Researcher: The target is ribonuclease P protein component 4, from Archaea.

Target sequence: MEKTSGGHKKIERKRKPSGQREIAGQRINELFALAEKEFSSEPELSNRYVSLAIRISQKYKVKIPSELKRRFCKGCHSYLVPGKNLRVRLQNSHLVYYCLSCKEIMRFPYIREQKQKRSERKL

Starting minibinder: DDAIDVFEDILELLKDDVDDDELAAALDDLIDMLKDIRENLSGKERREKLREVMDAFEELFDRIDDDD

A model of the two together, with the target as the first chain:
């Protein structure tokens, strides 16, 4: 918001579209909820919802929460449901996600709450 | 139902971001189609028409991304 013709922004409204990114984040959450809801009846539709959420995330620079990142395949963007199109294994202290559709492998650190819980007291 | 509401909101979000009049009009057309689906279609017809809207939206989104 500048009133000088020089184009210099004296009063900074730097992160001005913060409301826009928050709206985009809400839409992403809603798309994942739709994907979960539709998976049993029309899994291809669920995949389309996931793809759209990813595109919105990229366009508006909004990070998809890590819990939702585990719900889709990084390679083919399919919505992932264990026992349906996702195989989950525990290997070397990691959860290994195998997408049965495209054979993509995703690894997540397996953090059992036990370590955090027992040692958190202090020390 | 819930899907139509979500897509309308997404289309509005994109429309606010687009400077191109042609792209904005196309987004408005999709919004109008969603309103027509909500008011006039149900069951299988609604699902089929919604899929057509999704196809058009994805194509339109590709054009919007190309402007980036």
């Amino acid at each position: 918001m500048e009133k000088t013709s020089g184009g210099h922004k004296k009063i900074e409204r730097k992160r001005k579209p913060s409301g826009q990114r928050e709206i985009a984040g809400q839409r992403i959450n809603e798309l994942f909820a739709l994907a979960e809801k539709e998976f049993s009846s029309e899994p291809e539709l669920s995949n389309r919802y996931v793809s759209l959420a990813i595109r919105i995330s990229q366009k508006y620079k909004v990070k998809i929460p890590s819990e939702l990142k585990r719900r889709f395949c990084k390679g083919c963007h399919s919505y992932l449901v264990p026992g349906k199109n996702l195989r989950v294994r525990l290997q070397n202290s990691h959860l290994v996600y195998y997408c049965l559709s495209c054979k993509e492998i995703m690894r997540f650190p397996y953090i059992r709450e036990q370590k955090q819980k027992r040692s958190e007291r202090k020390l | 139902d819930d899907a139509i509401d979500v897509f309308e909101d997404i289309l509005e979000l994109l429309k606010d971001d687009v400077d191109d009049d042609e792209l904005a009009a196309a987004l408005d057309d999709l919004i109008d189609m969603l309103k027509d689906i909500r008011e006039n279609l149900s069951g299988k017809e609604r699902r089929e028409k919604l899929r057509e809207v999704m196809d058009a939206f994805e194509e339109l989104f590709d054009r919007i991304d190309d402007d980036d």

Modeller: Every structure and outcome here is computed, with each effect judged by comparing predicted interfaces rather than by measurement.

Researcher: What happens with D to E at position 2, in the binder's first helix, and D to E at position 55, in its third?

Modeller: The mutant ranks lower than the start, which remains the working design. Binder E55 keeps the salt bridge to target R48, but E2 loses the one to target K37. Preserving a charge need not preserve its pairing.

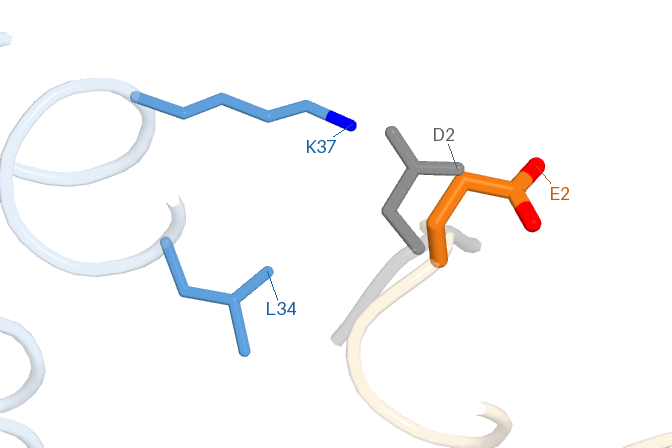
D to E at position 2 near target L34 and K37, with the old side chain gray, the new one orange and target residues blue. Throughout, dashed lines are the polar contacts of just the one model drawn; the text goes by what most predictions agree on, which may be fewer bonds.

Researcher: And V to I at position 6 with L to K at position 14, both in the first helix?

Modeller: Predicted binding diminishes sharply. Binder I6 misses target L31, which valine reached. Binder L14 lay against target K59 and Y60, whereas lysine gives up that packing and probably repels K59. Salt bridges elsewhere disappear too.

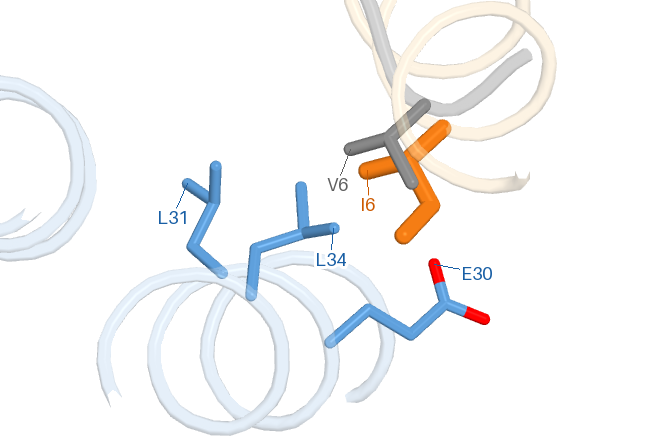
V to I at position 6, with target E30, L31 and L34.

Researcher: In the same helix, what about A to M at position 3, L to Y at position 13 and D to Y at position 17?

Modeller: That is a far poorer predicted binder. Binder M3 additionally reaches target Y49, and Y13 hydrogen-bonds to the backbone of target Q20. Binder Y17 trades a salt bridge with target K59 for contact with Y60. The added bulk may fit badly despite the new contacts.

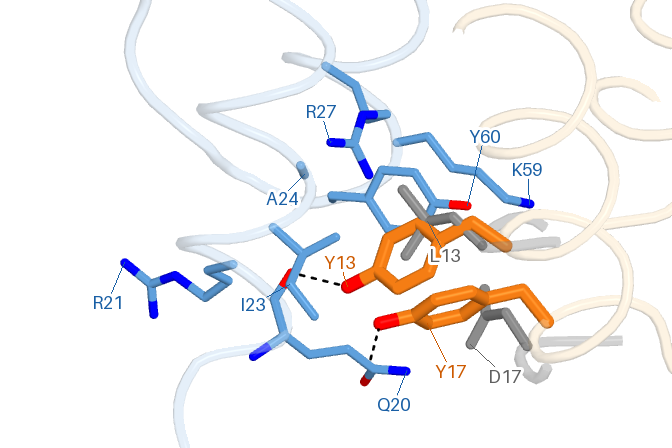
L to Y at position 13 and D to Y at position 17, near target Q20, I23, A24, K59 and Y60.

Researcher: Suppose we take D to S at position 17 with, in the third helix, F to L at position 57 and F to M at position 61?

Modeller: The ranking hardly moves. Binder S17 replaces the bridge to target K59 with a hydrogen bond to Y60. Binder L57 and M61 still cover target L52, although M61 no longer reaches K59.

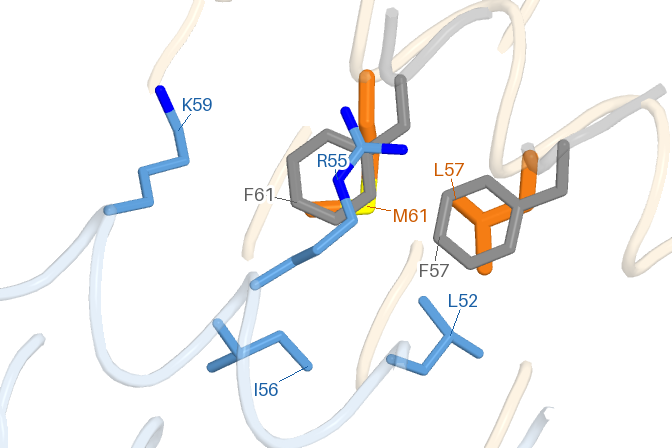
F to M at position 61 and F to L at position 57, with target L52, R55, I56 and K59.

Researcher: What about F to M at position 61 with D to A at position 66, further along that helix?

Modeller: It performs about equally in silico. Binder M61 holds target L52 and R55, and position 66 has no lasting contact either way. The ring at 61 seems replaceable.

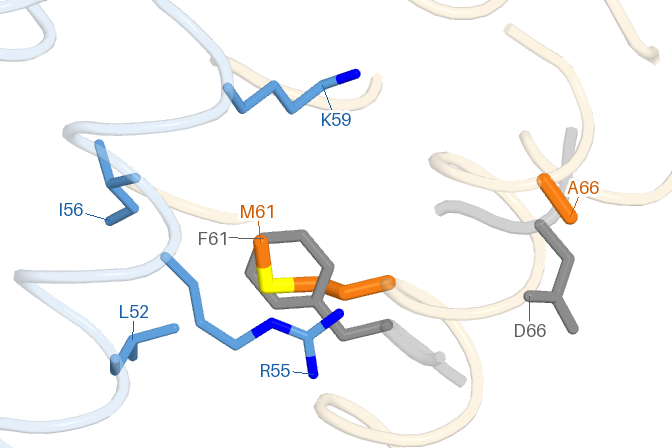
F to M at position 61 and D to A at position 66, with target L52, R55, I56 and K59.

Researcher: How about F to M at position 7 in the first helix, with E to R at position 48 and L to Y at position 50 in the third?

Modeller: The modelled interface improves, and this becomes the working design. Binder M7 keeps phenylalanine's contacts with target Y49 and L52, while binder position 48 stays off the interface. Where leucine made no stable contact, binder Y50 rests against target L45 and Y49 and hydrogen-bonds to Y49. That is a plausible source of the gain, though no mutant isolates it.

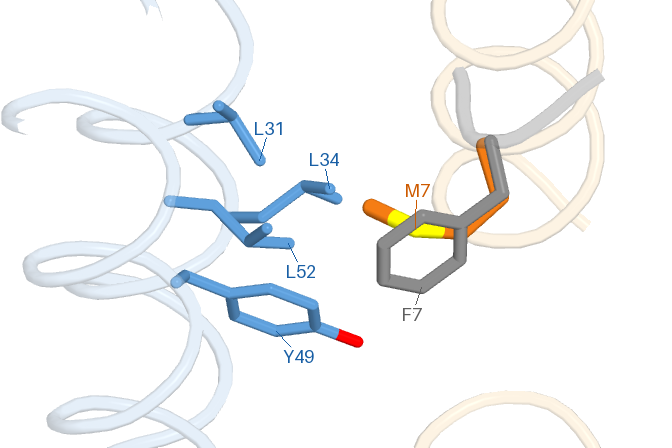
F to M at position 7, with target L31, L34, Y49 and L52.

Researcher: From there, F to L at position 61 and D to T at position 68, in the tail?

Modeller: Predicted binding is essentially unchanged, so neither is kept. Binder F61 spans target L52, R55, I56 and K59, but leucine touches only R55. Binder T68 loses the salt bridge to K59. The contacts don't explain why this costs so little.

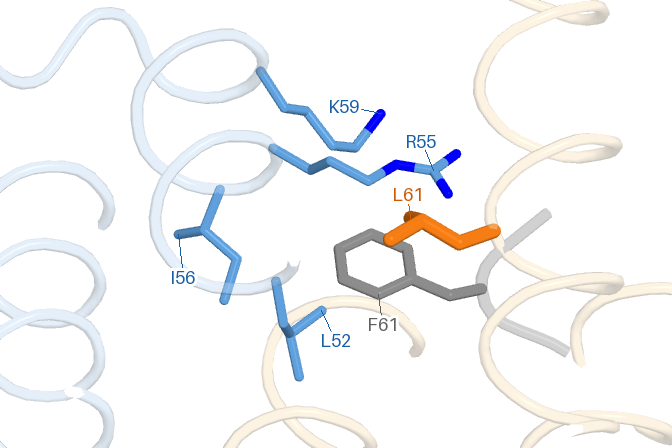
F to L at position 61, with target L52, R55, I56 and K59.

Researcher: What of R to Y at position 47 in the third helix, D to N at position 55 and D to P at position 68?

Modeller: This mutant underperforms in silico. Binder Y47 hydrogen-bonds to target E42, which arginine only grazed. However, N55 reduces the bridge with target R48 to a hydrogen bond, and P68 leaves target K59. Losing both acids beside a basic surface may outweigh the new bond.

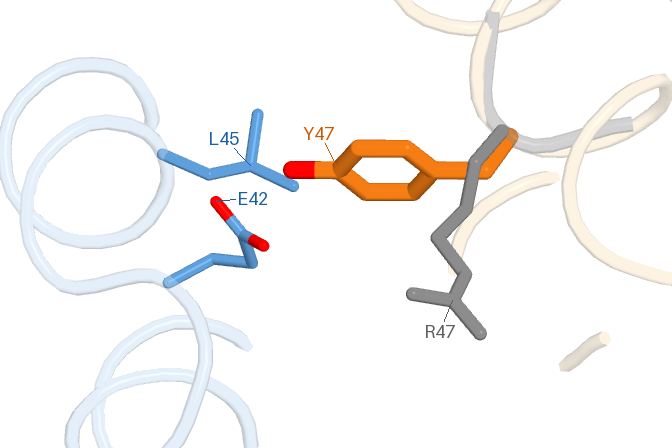
R to Y at position 47, with target E42 and L45.

Researcher: And D to F at position 17 with R to N at position 51, in the third helix?

Modeller: It ranks lower. Binder F17 leans on target Y60 instead of pairing with K59. Binder N51 removes a like-charge encounter with target R48, but also a salt bridge to E42. Either mutation could be responsible.

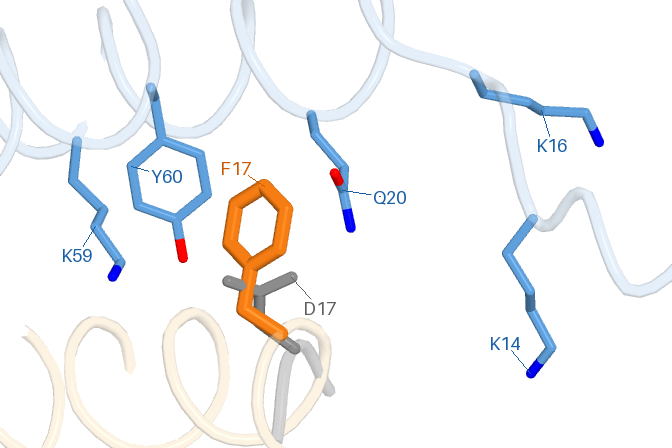
D to F at position 17, near target Q20, K59 and Y60.

Researcher: What happens with V to R at position 6 and M to K at position 54, in the third helix?

Modeller: The modelled interface deteriorates badly, and the binder cannot be placed reliably. Binder V6 sat against target E30, L31 and L34, and M54 against R48 and Y49. Positive charges probably suit neither the leucine patch nor the neighbourhood of R48.

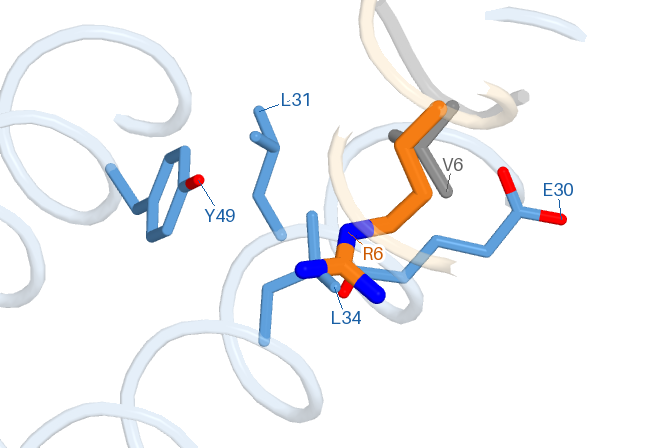
V to R at position 6, overlaid on the earlier pose, with target E30, L31, L34 and Y49.

Researcher: Within the third helix, how do E to D at position 58 and I to V at position 64 fare?

Modeller: They make a poorer predicted binder. Binder D58 still bridges to target R48, and position 64 only brushes K59 either way. Binder M7 loses target Y49, so the shorter acid may shift the pose, but the cause is unclear.

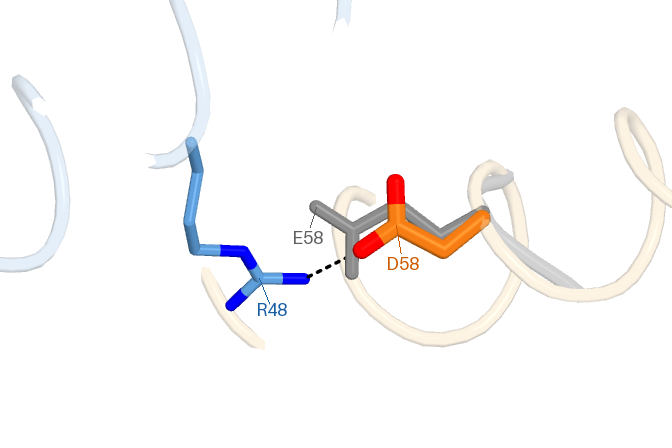
E to D at position 58, with target R48.

Researcher: And M to W at position 7 with F to E at position 61?

Modeller: The mutant ranks far lower. Binder W7 retains target Y49 and L52. Binder E61 bridges to target R55, while D62 loses that pairing, and it abandons L52, I56 and K59. Since leucine tolerated a similar loss of packing, the charge at 61 or the bulk at 7 is a likelier cause.

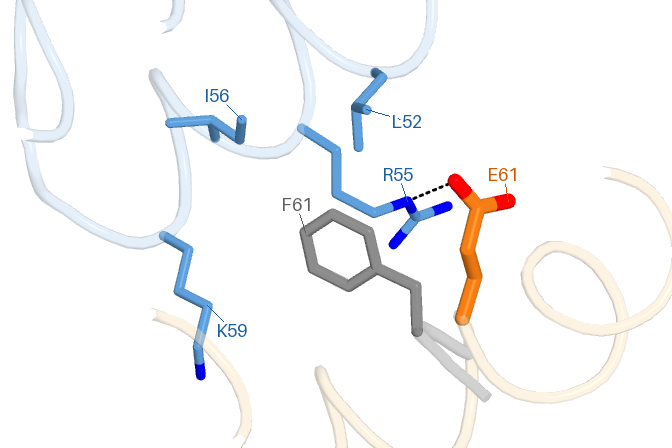
F to E at position 61, with target L52, R55, I56 and K59.

Researcher: What about E to I at position 8, in the first helix, with D to S at position 17?

Modeller: The pair is predicted to boost binding and joins the working design. Binder position 8 has no regular target contact before or after. Binder S17 gives up target K59 to touch and hydrogen-bond with Y60, which also bonds to the backbone of binder L13. Serine may let the helix settle there, but it appeared in a neutral mutant earlier, so the credit is uncertain.

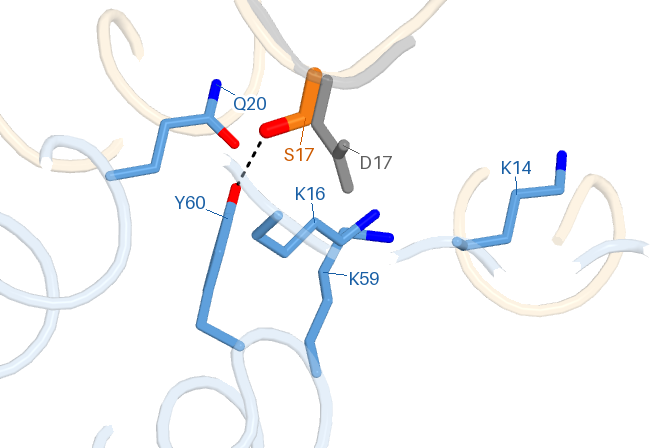
D to S at position 17, near target Q20, K59 and Y60.

Researcher: Then F to R at position 57 and F to T at position 61?

Modeller: Predicted binding falls steeply, with no dependable placement of the binder. Both rings covered target L52. Leucine and methionine were tolerated here together, which suggests this patch needs hydrophobic cover.

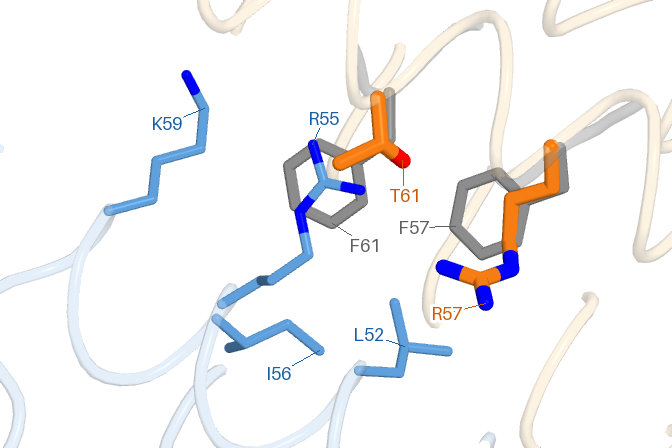
F to T at position 61 and F to R at position 57, overlaid on the earlier pose, with target L52, R55, I56 and K59.

Researcher: How about A to L at position 3 and D to W at position 65, in the third helix?

Modeller: It underperforms by a wide margin in silico. Binder L3 meets target E38 where alanine met L34. Binder W65 exchanges the bridge to target R55 for packing along R55, Q58 and K59. Binder I10 also loses target I56, hinting that the bulk displaces the helices.

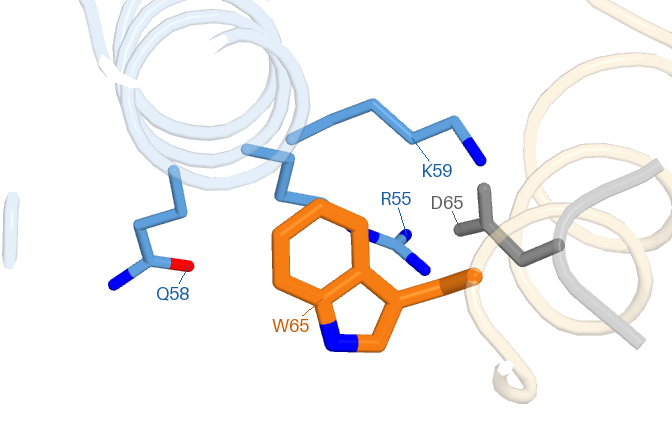
D to W at position 65, with target R55, Q58 and K59.

Researcher: And D to Q at position 2 with L to Q at position 13?

Modeller: The modelled interface deteriorates. Binder Q2 keeps only a hydrogen bond to target K37. Binder Q13 bonds to the backbone of target Q20 but loses A24, and a polar group probably suits the site beside I23 and Y60 less than leucine does.

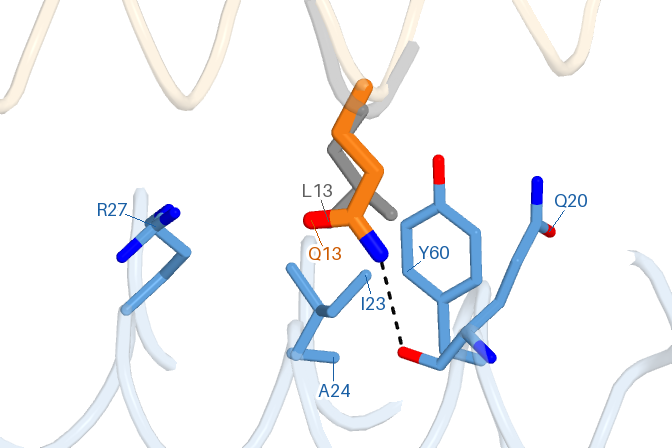
L to Q at position 13, with target Q20, I23, A24, R27 and Y60.

Researcher: What about D to W at position 55 and D to L at position 65?

Modeller: It ranks about level, and neither is kept. Binder W55 scarcely meets target R48, and L65 lies along R55 and K59. Both original salt bridges go, though binder R47 gains one with target E38. These acids look dispensable, so their loss alone is unlikely to explain the earlier declines.

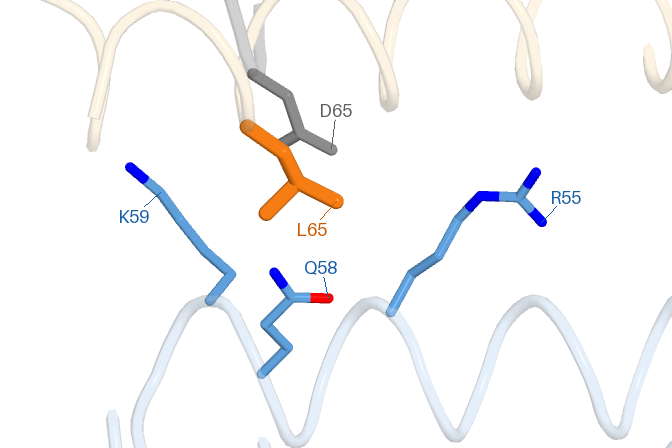
D to L at position 65, with target R55, Q58 and K59.

Researcher: And M to E at position 54 with F to M at position 57?

Modeller: That is a poorer predicted binder. Binder M57 still touches target L52. Binder E54 bridges to target R48 but gives up methionine's packing against R48 and Y49, which may be worth more.

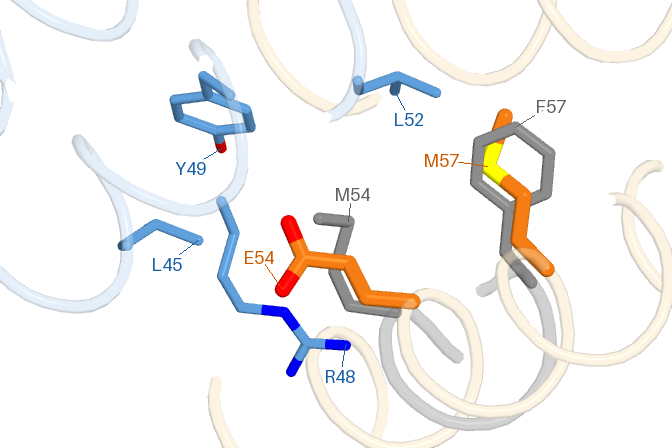
M to E at position 54 and F to M at position 57, with target L45, R48, Y49 and L52.

Researcher: Which design comes out best?

Modeller: The working design with M7, I8, S17, R48 and Y50, which ranks far higher than the start and has a confidently predicted interface.

Its sequence: DDAIDVMIDILELLKDSVDDDELAAALDDLIDMLKDIRENLSGKERRRKYREVMDAFEELFDRIDDDD

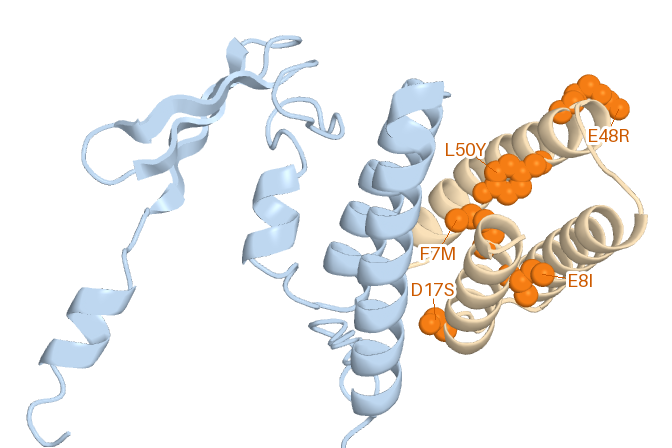
The final complex, target pale blue and binder pale orange, with side chains that differ from the start as orange spheres.

Researcher: What does this target want from a binder?

Modeller: The predictions favor two helices with a hydrophobic face, though mutations came in groups and individual preferences are inferred. In the first helix, binder A3, V6, M7, I10, L13 and L14 cover the target from I23 and L34 across to Y49 and Y60, and a small serine at 17 bonds to Y60. In the third, binder Y50 and M54 meet target Y49, while hydrophobic side chains at 57 and 61 sit beside L52 and R55.

Around the edge, the favored design pairs binder D2 with target K37, R51 with E42, E58 with R48 and D62 with R55. The acids at 55, 65 and 68 appear more negotiable. The predictions argue against charges at binder positions 6, 14, 54, 57 and 61, polar replacements for L13, and extra bulk at 3 or 17.